Design review of an antibody Fv against CutA

The target is the divalent-cation tolerance protein CutA, from a bacterium of the Terrabacteria group. Its site spans helices, strands and loops, and mixes charged side chains with aromatic ones.

Target sequence: MGHLQVIVSIDSREGAERIARALVEARLVACFQVLGPMRSIYRWKGEIEQADEWLCLAKTTTERFDELRERLVVLHPYDNPEIIATPIVAGHADYLQWITTETAPTVRS

Starting Fv sequence: VH: QVQLVESGGGVVQPGRSLRLSCAASGFVVELQNMHWVRQTPDRGLEWVAIIEGESGKKFYADSVKGRFTISRDNYKNTLYLQMNSLRAEDTAVYFCARERKFRHNYTGIGYWGQGTLVTVSS VL: DIQMTQSPSTLSASVGDRVTITCRASQSINNELAWYQQKPGKAPKLLIYKASYLATGVPSRFSGSGSGTEFTLTISGLQPDDFVTYYCLQDYNLFTFGQGTKVEIK

Modelled complex:
């Protein structure tokens, strides 16, 4: 069972928290941590721009990632949002099990 | 996939009311700047109204101010245009539309529905 | 209210031609101007935003320029699909479309 940390950025704390609640309620992430503000510096259309954003860290499983990404694209206000995953290669066993348990799909009738 | 589907157009008499709906999928209406834009063959495109995403602030073209109301139902993910005191010059195809957003920048009205025809005639 | 005056209303040209369409604002709108293409029976398609930036997927034969009160859309090397209608839109203060320019085959 693979565990993932997913990185998302967004231009609003309120938007980040709205997304966090929706994803936890849908059991697509075990948690969704909102950090910020941060200063993003990036190139856009030949110019270097900057903006304040919030960095979001989520914990999920490899099994759930495709559905998580699809839901994030719907929930996220950006047309091309940052949604990237890194593998959790080691962790406290009970914590990793908690990620698995809290992201188990809902039972269907 | 962003989709916008308008409905509720039809033929009405001057002075009457009509409500247009725009069902959205692939995104959350509450988080986006949403517009109504209308078009006639002789006058081309005319912007009608906006409801801003997070703020919910509403703005209208002078030609419809006081008669039209833009609104949304976030549960149904649907945008509305309530059109009261309709006039012959309100006859048009009405488009629902959404702005694009790259990070903090709004980069134009980039997603459009197919339009719904409203005809105001006696 | 910001008025947008678009010219010409109709433009005749041949495949391969270079054409220019102009929009003039009644007051400065900085670079807050977009260009749209519309094929018959279809919704408008965004070509250019903020006067000069190509929207995703738009061919490079389209270019935009201008600032302040005068703006141009240039189509270099017209293709058969380009013989349609074009609109400008200011979004500096609320939203105002130009009257449109129909590009017709000569």
């Amino acid at each position: 069972m693979g565990h993932l940390q997913v990185i998302v950025s967004i231009d609003s704390r309120e938007g980040a928290e709205r997304i966090a609640r929706a994803l936890v309620e849908a059991r697509l992430v075990a948690c969704f941590q909102v950090l910020g503000p941060m200063r993003s510096i990036y190139r856009w259309k030949g110019e270097i721009e900057q903006a304040d954003e919030w960095l979001c860290l989520a914990k999920t499983t490899t099994e759930r990632f495709d559905e998580l990404r699809e839901r994030l694209v719907v929930l996220h206000p950006y047309d091309n949002p940052e949604i990237i995953a890194t593998p959790i290669v080691a962790g406290h066993a009970d914590y990793l099990q908690w990620i698995t348990t809290e992201t188990a799909p809902t039972v269907r009738s | 996939q962003v989709q916008l589907v308008e409905s509720g157009g039809g033929v009405v008499q001057p002075g009457r009311s009509l409500r247009l709906s725009c069902a959205a999928s692939g995104f959350v209406v509450e988080l986006q700047n949403m517009h109504w834009v209308r078009q006639t063959p002789d006058r081309g495109l005319e912007w009608v109204a906006i409801i801003e995403g997070e703020s919910g602030k509403k703005f209208y073209a002078d030609s419809v101010k006081g008669r039209f109301t833009i609104s949304r139902d976030n549960y149904k993910n649907t945008l509305y245009l309530q059109m009261n005191s309709l006039r012959a010059e309100d006859t048009a195809v009405y488009f629902c539309a959404r702005e694009r957003k790259f990070r903090h920048n709004y980069t134009g009205i980039g997603y459009w529905g197919q339009g719904t025809l409203v005809t105001v005639s006696s | 209210d910001i008025q947008m005056t678009q010219s010409p209303s109709t433009l005749s040209a041949s495949v391969g031609d270079r054409v220019t369409i102009t929009c003039r604002a009644s007051q400065s709108i900085n670079n807050e101007l977009a260009w749209y293409q519309q094929k018959p029976g279809k919704a408008p398609k965004l070509l250019i935003y903020k006067a000069s930036y190509l929207a995703t997927g738009v061919p490079s034969r389209f270019s935009g320029s201008g600032s302040g009160t005068e703006f141009t859309l240039t189509i270099s090397g017209l293709q058969p699909d380009d013989f349609v209608t074009y609109y400008c839109l200011q979004d500096y203060n609320l939203f105002t479309f130009g009257q449109g320019t129909k590009v017709e085959i000569k």

All structures and outcomes here are computed predictions rather than measurements, and real binding may differ. Residues are numbered sequentially along each chain, not by an antibody scheme.

At the start, heavy-chain CDR-H1 lies against target Arg18, Val74, Leu75 and Pro77. CDR-H3 meets the target's acidic Asp11, Glu49, Glu53 and Asp79 and its aromatic Tyr42, Trp44 and Tyr78, while the light chain touches target Lys45. Each trial mutates the incumbent, the best design so far, and is compared with it.

In trial 1, heavy-chain Tyr111Phe with light-chain Leu54Arg is evaluated for its effect on binding, and the predicted call is neutral. Without the hydroxyl, heavy-chain Phe111 loses the hydrogen bond to target Asp79 but still rests against it. Light-chain position 54 gives up its backbone hydrogen bond to target Lys45. Neither bond appears essential here, and the starting design remains the incumbent.

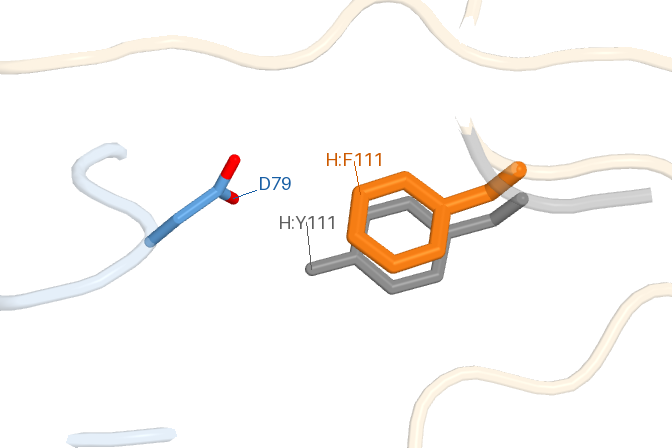
Heavy-chain Tyr111Phe beside target Asp79, with the old side chain gray, the new one orange and the target blue. Here and below, any dashes link polar atoms that lie close in one sampled model; the discussion ignores those that don't recur across predictions.

The change in trial 2 is heavy-chain Leu31Val, and its predicted effect is a tighter hold on the target. Leucine at this CDR-H1 position lies against target Arg18; valine keeps that contact and adds target Pro77. The shorter, beta-branched side chain probably fits more snugly between them. This variant becomes the incumbent.

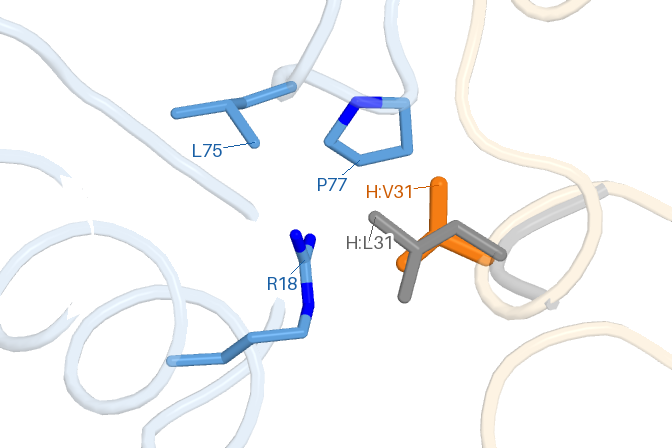
Heavy-chain Leu31Val with target Arg18, Leu75 and Pro77.

For trial 3, the modeled complex suggests that heavy-chain Arg103Tyr with Thr107Val loosens binding. In CDR-H3, Arg103 lies against target Tyr42 and Tyr78 and forms a salt bridge with target Glu53. Tyrosine touches the same residues but has no charge to pair with the acid. Heavy-chain position 107 only grazes target Trp44 before and after, so the lost salt bridge is the likelier cause, though it is not isolated. The pair is dropped.

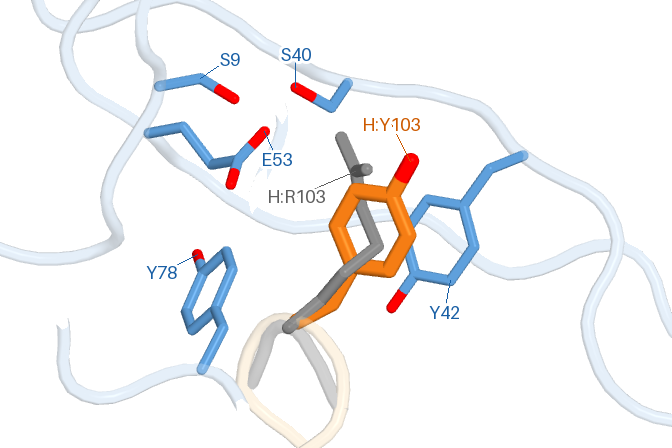
Heavy-chain Arg103Tyr with target Tyr42, Glu53 and Tyr78.

Trial 4 combines heavy-chain Phe27Ile, Lys101Ile and Asn105Lys with light-chain Tyr49Gln, and predicted binding strength seems far lower than the incumbent's. Beforehand, heavy-chain Lys101 forms a salt bridge with target Asp11, leans on target Tyr78 and bonds through its backbone to target Asp79. Heavy-chain Asn105 hydrogen-bonds to target Glu49, and the other mutated residues make only glancing contact. The variant cannot be placed reliably on the target, so its contacts are unknown. Removing the lysine's charge is a plausible cause, but any of the mutations may contribute, and none is kept.

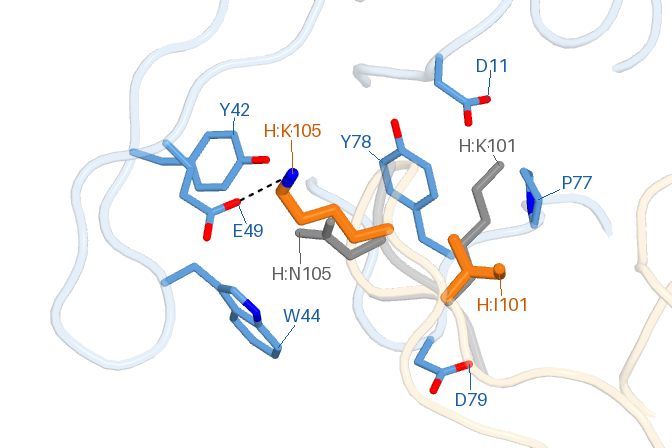
Heavy-chain Lys101Ile and Asn105Lys with target Asp11, Glu49, Tyr78 and Asp79.

Introduced in trial 5, heavy-chain Met34Leu and Asn105His give an improved predicted affinity. Histidine keeps the hydrogen bond to target Glu49 and also packs against that residue, as a larger polar ring can. Elsewhere, heavy-chain Lys101 gains contact with target Pro77, while heavy-chain Val28 loses its packing against target Val74. Heavy-chain position 34 has no stable target contact in either form, but it could act through loop support, so credit stays with the pair. Both are carried forward.

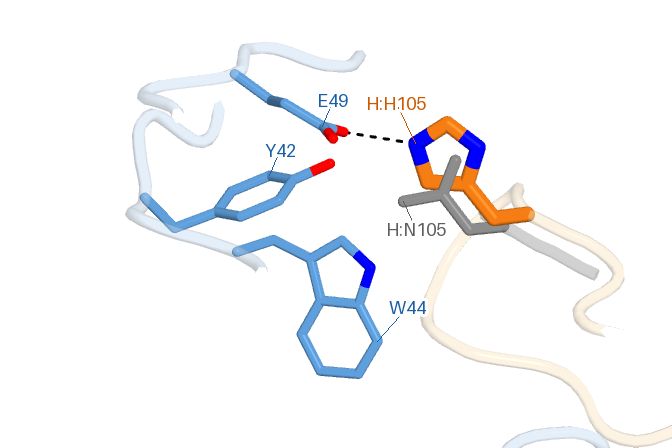
Heavy-chain Asn105His with target Tyr42, Trp44 and Glu49.

Trial 6 evaluates heavy-chain Asn33Arg and Thr107Val with light-chain Tyr53Phe and Phe95Trp, and the call on predicted binding is favorable. Heavy-chain Val107 now settles against target Trp44, where threonine has no lasting contact, and a methyl in place of a hydroxyl should suit that indole ring. The same valine only grazes it in trial 3, so the fit may depend on its neighbors. Light-chain Phe53 stays against target Lys45, and the other mutated positions have no stable contact before or after. No single mutation can be credited, and all four enter the incumbent.

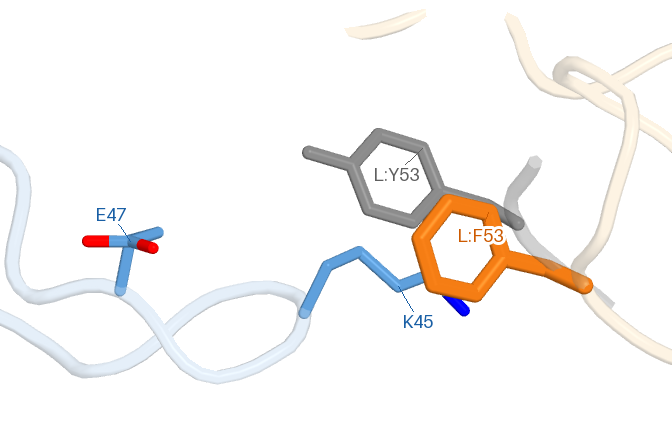
Light-chain Tyr53Phe with target Lys45 and Glu47.

In trial 7, modeling suggests that heavy-chain Phe27Asn, Gln32Lys, Arg100Met and Phe102Val together loosen binding. Heavy-chain Lys32 keeps glutamine's bond to the target Pro77 backbone and also reaches that of His76. Heavy-chain position 27 still grazes target Val74, while positions 100 and 102 still meet target Asp79 and Trp44, respectively. The visible loss is indirect: heavy-chain Tyr111 no longer bonds to or rests against target Asp79. The contacts do not reveal which mutation is responsible, and the incumbent stands.

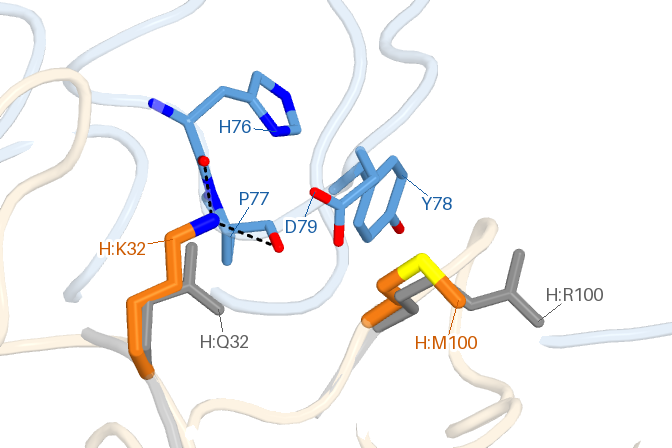
Heavy-chain Gln32Lys and Arg100Met with target His76, Pro77 and Asp79.

Trial 8 changes only heavy-chain His104Pro, and the predicted hold is neither tighter nor looser. Histidine skims target Asp11, Tyr42, Glu49 and Ala51, whereas proline sits against Ala51. Heavy-chain His105 trades its hydrogen bonds to target Trp44 and Glu49 for bonding and packing with target Tyr42, and heavy-chain Arg103 adds packing against target Glu53. Gains and losses seem to cancel, and proline is not adopted.

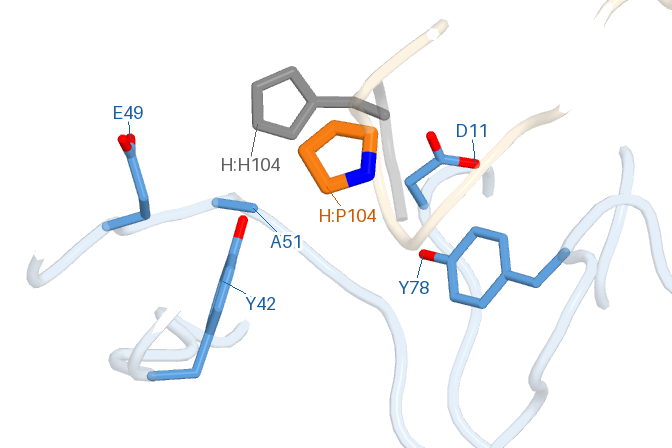
Heavy-chain His104Pro with target Asp11, Tyr42, Glu49 and Ala51.

Predicted binding strength for the trial 9 variant, heavy-chain Tyr106Trp, seems level with the incumbent. Although it lies in CDR-H3, neither ring engages the target consistently. Neighboring heavy-chain His105 loses its hydrogen bond to target Trp44 at no evident cost. Tyrosine stays.

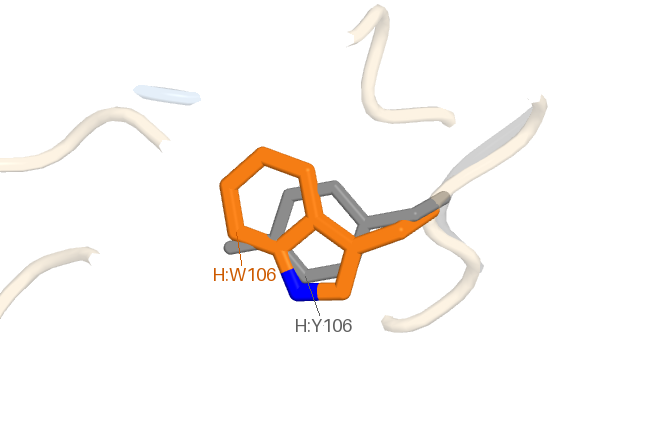
Heavy-chain Tyr106Trp, with no target residue near enough to draw.

Introduced in trial 10, heavy-chain Glu54Asp and Arg100Tyr compromise the predicted affinity. In CDR-H2, Glu54 hydrogen-bonds to target Ser12 and the backbone of target Gly15. Aspartate, a methylene shorter, only brushes Ser12, presumably for lack of reach. Tyrosine likewise retains little of arginine's contact with target Asp79. Either loss could explain the result, and both mutations are discarded.

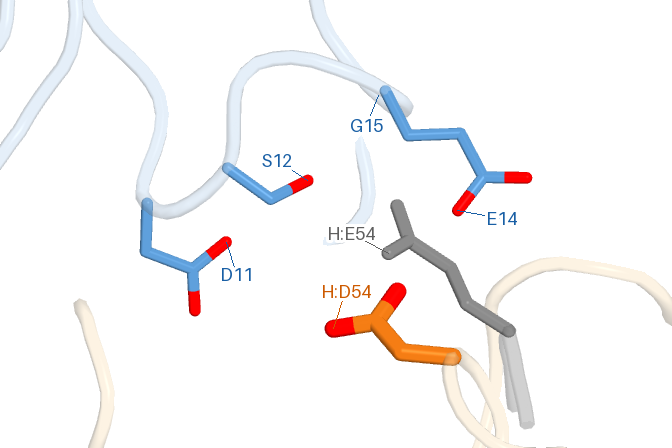
Heavy-chain Glu54Asp with target Asp11, Ser12, Glu14 and Gly15.

In trial 11, heavy-chain Lys101Arg with His104Pro is evaluated, and the predicted call is unfavorable. Arginine preserves the salt bridge to target Asp11 and the backbone bonds to target Asp79, but loses lysine's packing against target Pro77 and Tyr78. Heavy-chain Arg100 also loses its packing against Asp79. Proline again meets target Ala51, with heavy-chain His105 switching its bonding to target Tyr42. Since proline alone is neutral, arginine is the likely liability, at least in this pairing, and positive charge alone seems insufficient there. The incumbent is unchanged.

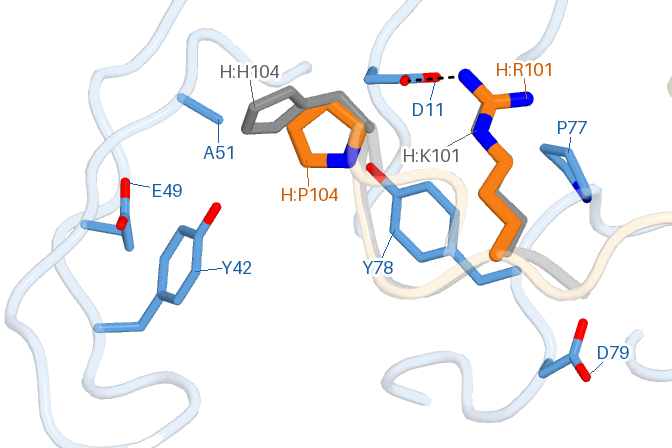
Heavy-chain Lys101Arg and His104Pro with target Asp11, Ala51, Pro77, Tyr78 and Asp79.

The change in trial 12 is light-chain Asn30Ser, and the expected hold on the target is about the same. This CDR-L1 position makes no stable target contact with either small polar residue, and asparagine is retained.

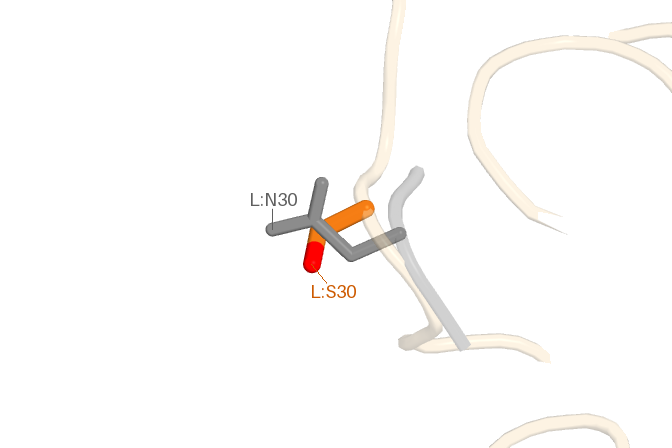
Light-chain Asn30Ser, with no target residue within drawing range.

For trial 13, the modeled complex suggests that heavy-chain Ser55Thr leaves binding essentially unchanged. Although next to heavy-chain Glu54, neither serine nor the slightly bulkier threonine finds a lasting partner on the target. The mutation is left out.

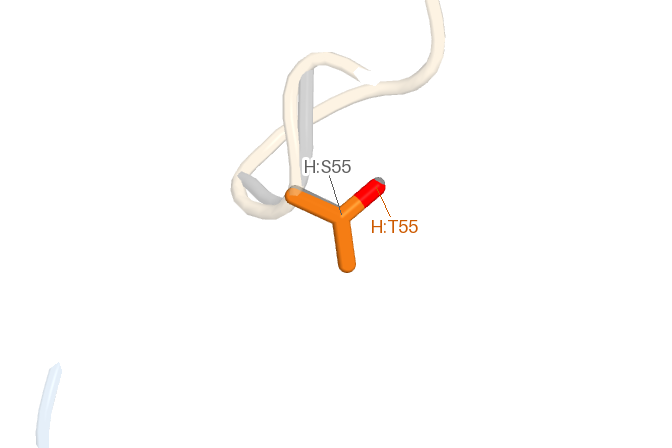
Heavy-chain Ser55Thr, with no target residue close enough to show.

Predicted binding strength for the trial 14 variant, heavy-chain Arg98Tyr, seems far lower than the incumbent's. Arginine at the base of CDR-H3 forms a salt bridge with target Asp79, while tyrosine makes no stable target contact. Heavy-chain Lys101 also loses its packing against target Pro77 and Tyr78 and part of its backbone bonding to Asp79. This single mutation suggests that the arginine both pairs with the acid and holds the loop in position. It stays.

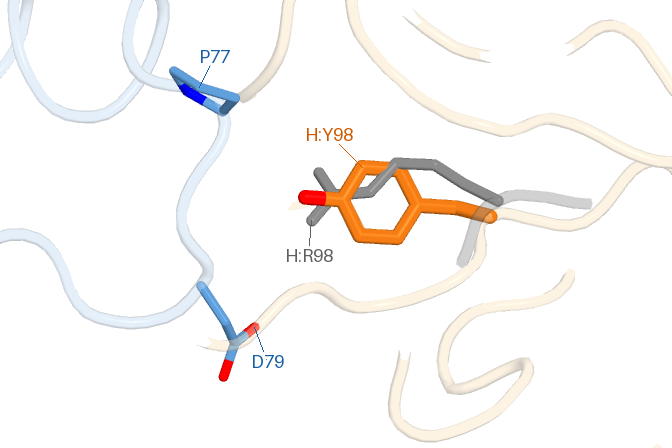
Heavy-chain Arg98Tyr with target Pro77 and Asp79.

Introduced in trial 15, heavy-chain Gln32Ala, Gly53Ala, Arg103Lys and His105Glu reduce the predicted affinity. Heavy-chain Ala32 cannot make glutamine's bond to the target Pro77 backbone. Heavy-chain Glu105 still bonds to target Trp44 and gains a salt bridge with target Lys45, but loses histidine's packing and puts a negative charge beside target Glu49. Heavy-chain Lys103 reproduces arginine's contacts, and heavy-chain position 53 remains unengaged.

Other contacts lapse too: heavy-chain Glu54 loses its bond to target Ser12, heavy-chain Val107 its packing against target Trp44, and light-chain Tyr49 its bond to target Lys45. Repulsion and the missing glutamine are plausible causes that cannot be separated. The set is dropped.

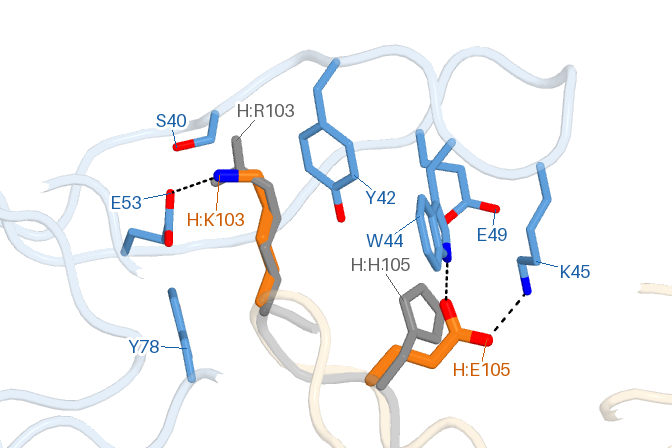
Heavy-chain Arg103Lys and His105Glu with target Tyr42, Trp44, Lys45, Glu49 and Glu53.

Trial 16 evaluates heavy-chain Phe27Leu, Lys101Arg, Arg103Pro and Tyr111Ile, and the call on predicted binding is strongly unfavorable. Proline keeps contact with target Tyr78 but gives up target Tyr42 and the Glu53 salt bridge, and isoleucine loses tyrosine's contacts with target Asp79. Heavy-chain position 27 still only grazes target Val74, yet heavy-chain Val28 and Gln32 lose their bonds to the target backbone. Heavy-chain Arg101 keeps all of lysine's contacts this time, so its lost packing in trial 11 depends on context. The damage probably has several sources, and nothing is carried forward.

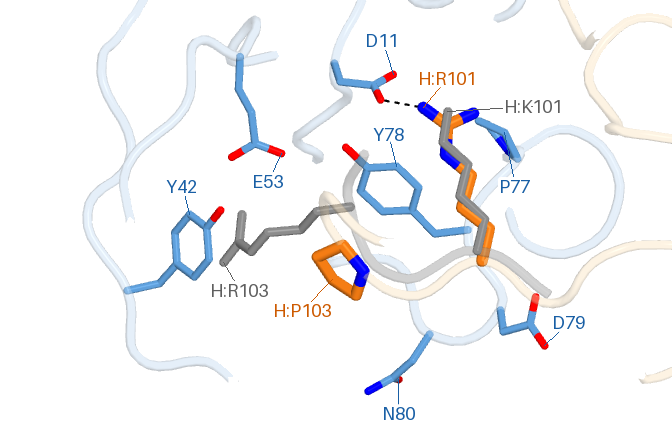
Heavy-chain Lys101Arg and Arg103Pro with target Asp11, Tyr42, Glu53, Tyr78 and Asp79.

The best design overall is the incumbent from trial 6. It carries heavy-chain Leu31Val, Asn33Arg, Met34Leu, Asn105His and Thr107Val, with light-chain Tyr53Phe and Phe95Trp. It is predicted to bind far better than the start, with moderate confidence in the modeled interface.

Final Fv sequence: VH: QVQLVESGGGVVQPGRSLRLSCAASGFVVEVQRLHWVRQTPDRGLEWVAIIEGESGKKFYADSVKGRFTISRDNYKNTLYLQMNSLRAEDTAVYFCARERKFRHHYVGIGYWGQGTLVTVSS VL: DIQMTQSPSTLSASVGDRVTITCRASQSINNELAWYQQKPGKAPKLLIYKASFLATGVPSRFSGSGSGTEFTLTISGLQPDDFVTYYCLQDYNLWTFGQGTKVEIK

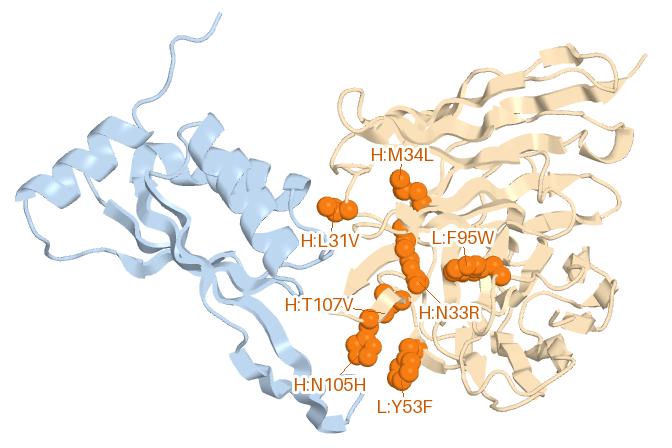
The final complex, with the target pale blue, the binder pale orange and side chains that differ from the start as orange spheres.

Against this site, the predictions favor a CDR-H3 that pairs positive charges with the target's acids while packing against its rings. Heavy-chain Arg98 at target Asp79 has the clearest support. Heavy-chain position 101 appears best served by lysine, facing target Asp11, and position 103 by a long basic side chain that lies along target Tyr42 and Tyr78 and reaches Glu53.

Around that core, they favor a compact valine at heavy-chain position 31, against target Arg18 and Pro77. Evidence from grouped mutations is less certain, but supports heavy-chain His105 at target Glu49, nonpolar heavy-chain Phe102 and Val107 at target Trp44, and the hydrogen-bonding reach of heavy-chain Gln32 and Glu54. Aromatic rings suit heavy-chain position 111, beside target Asp79, and light-chain positions 49 and 53, beside target Lys45. The single substitutions tried at heavy-chain positions 55, 104 and 106 and light-chain position 30 are tolerated without gain. The predictions argue against removing the basic side chains of CDR-H3, shortening the polar ones that reach the target backbone, or placing an acid next to target Glu49.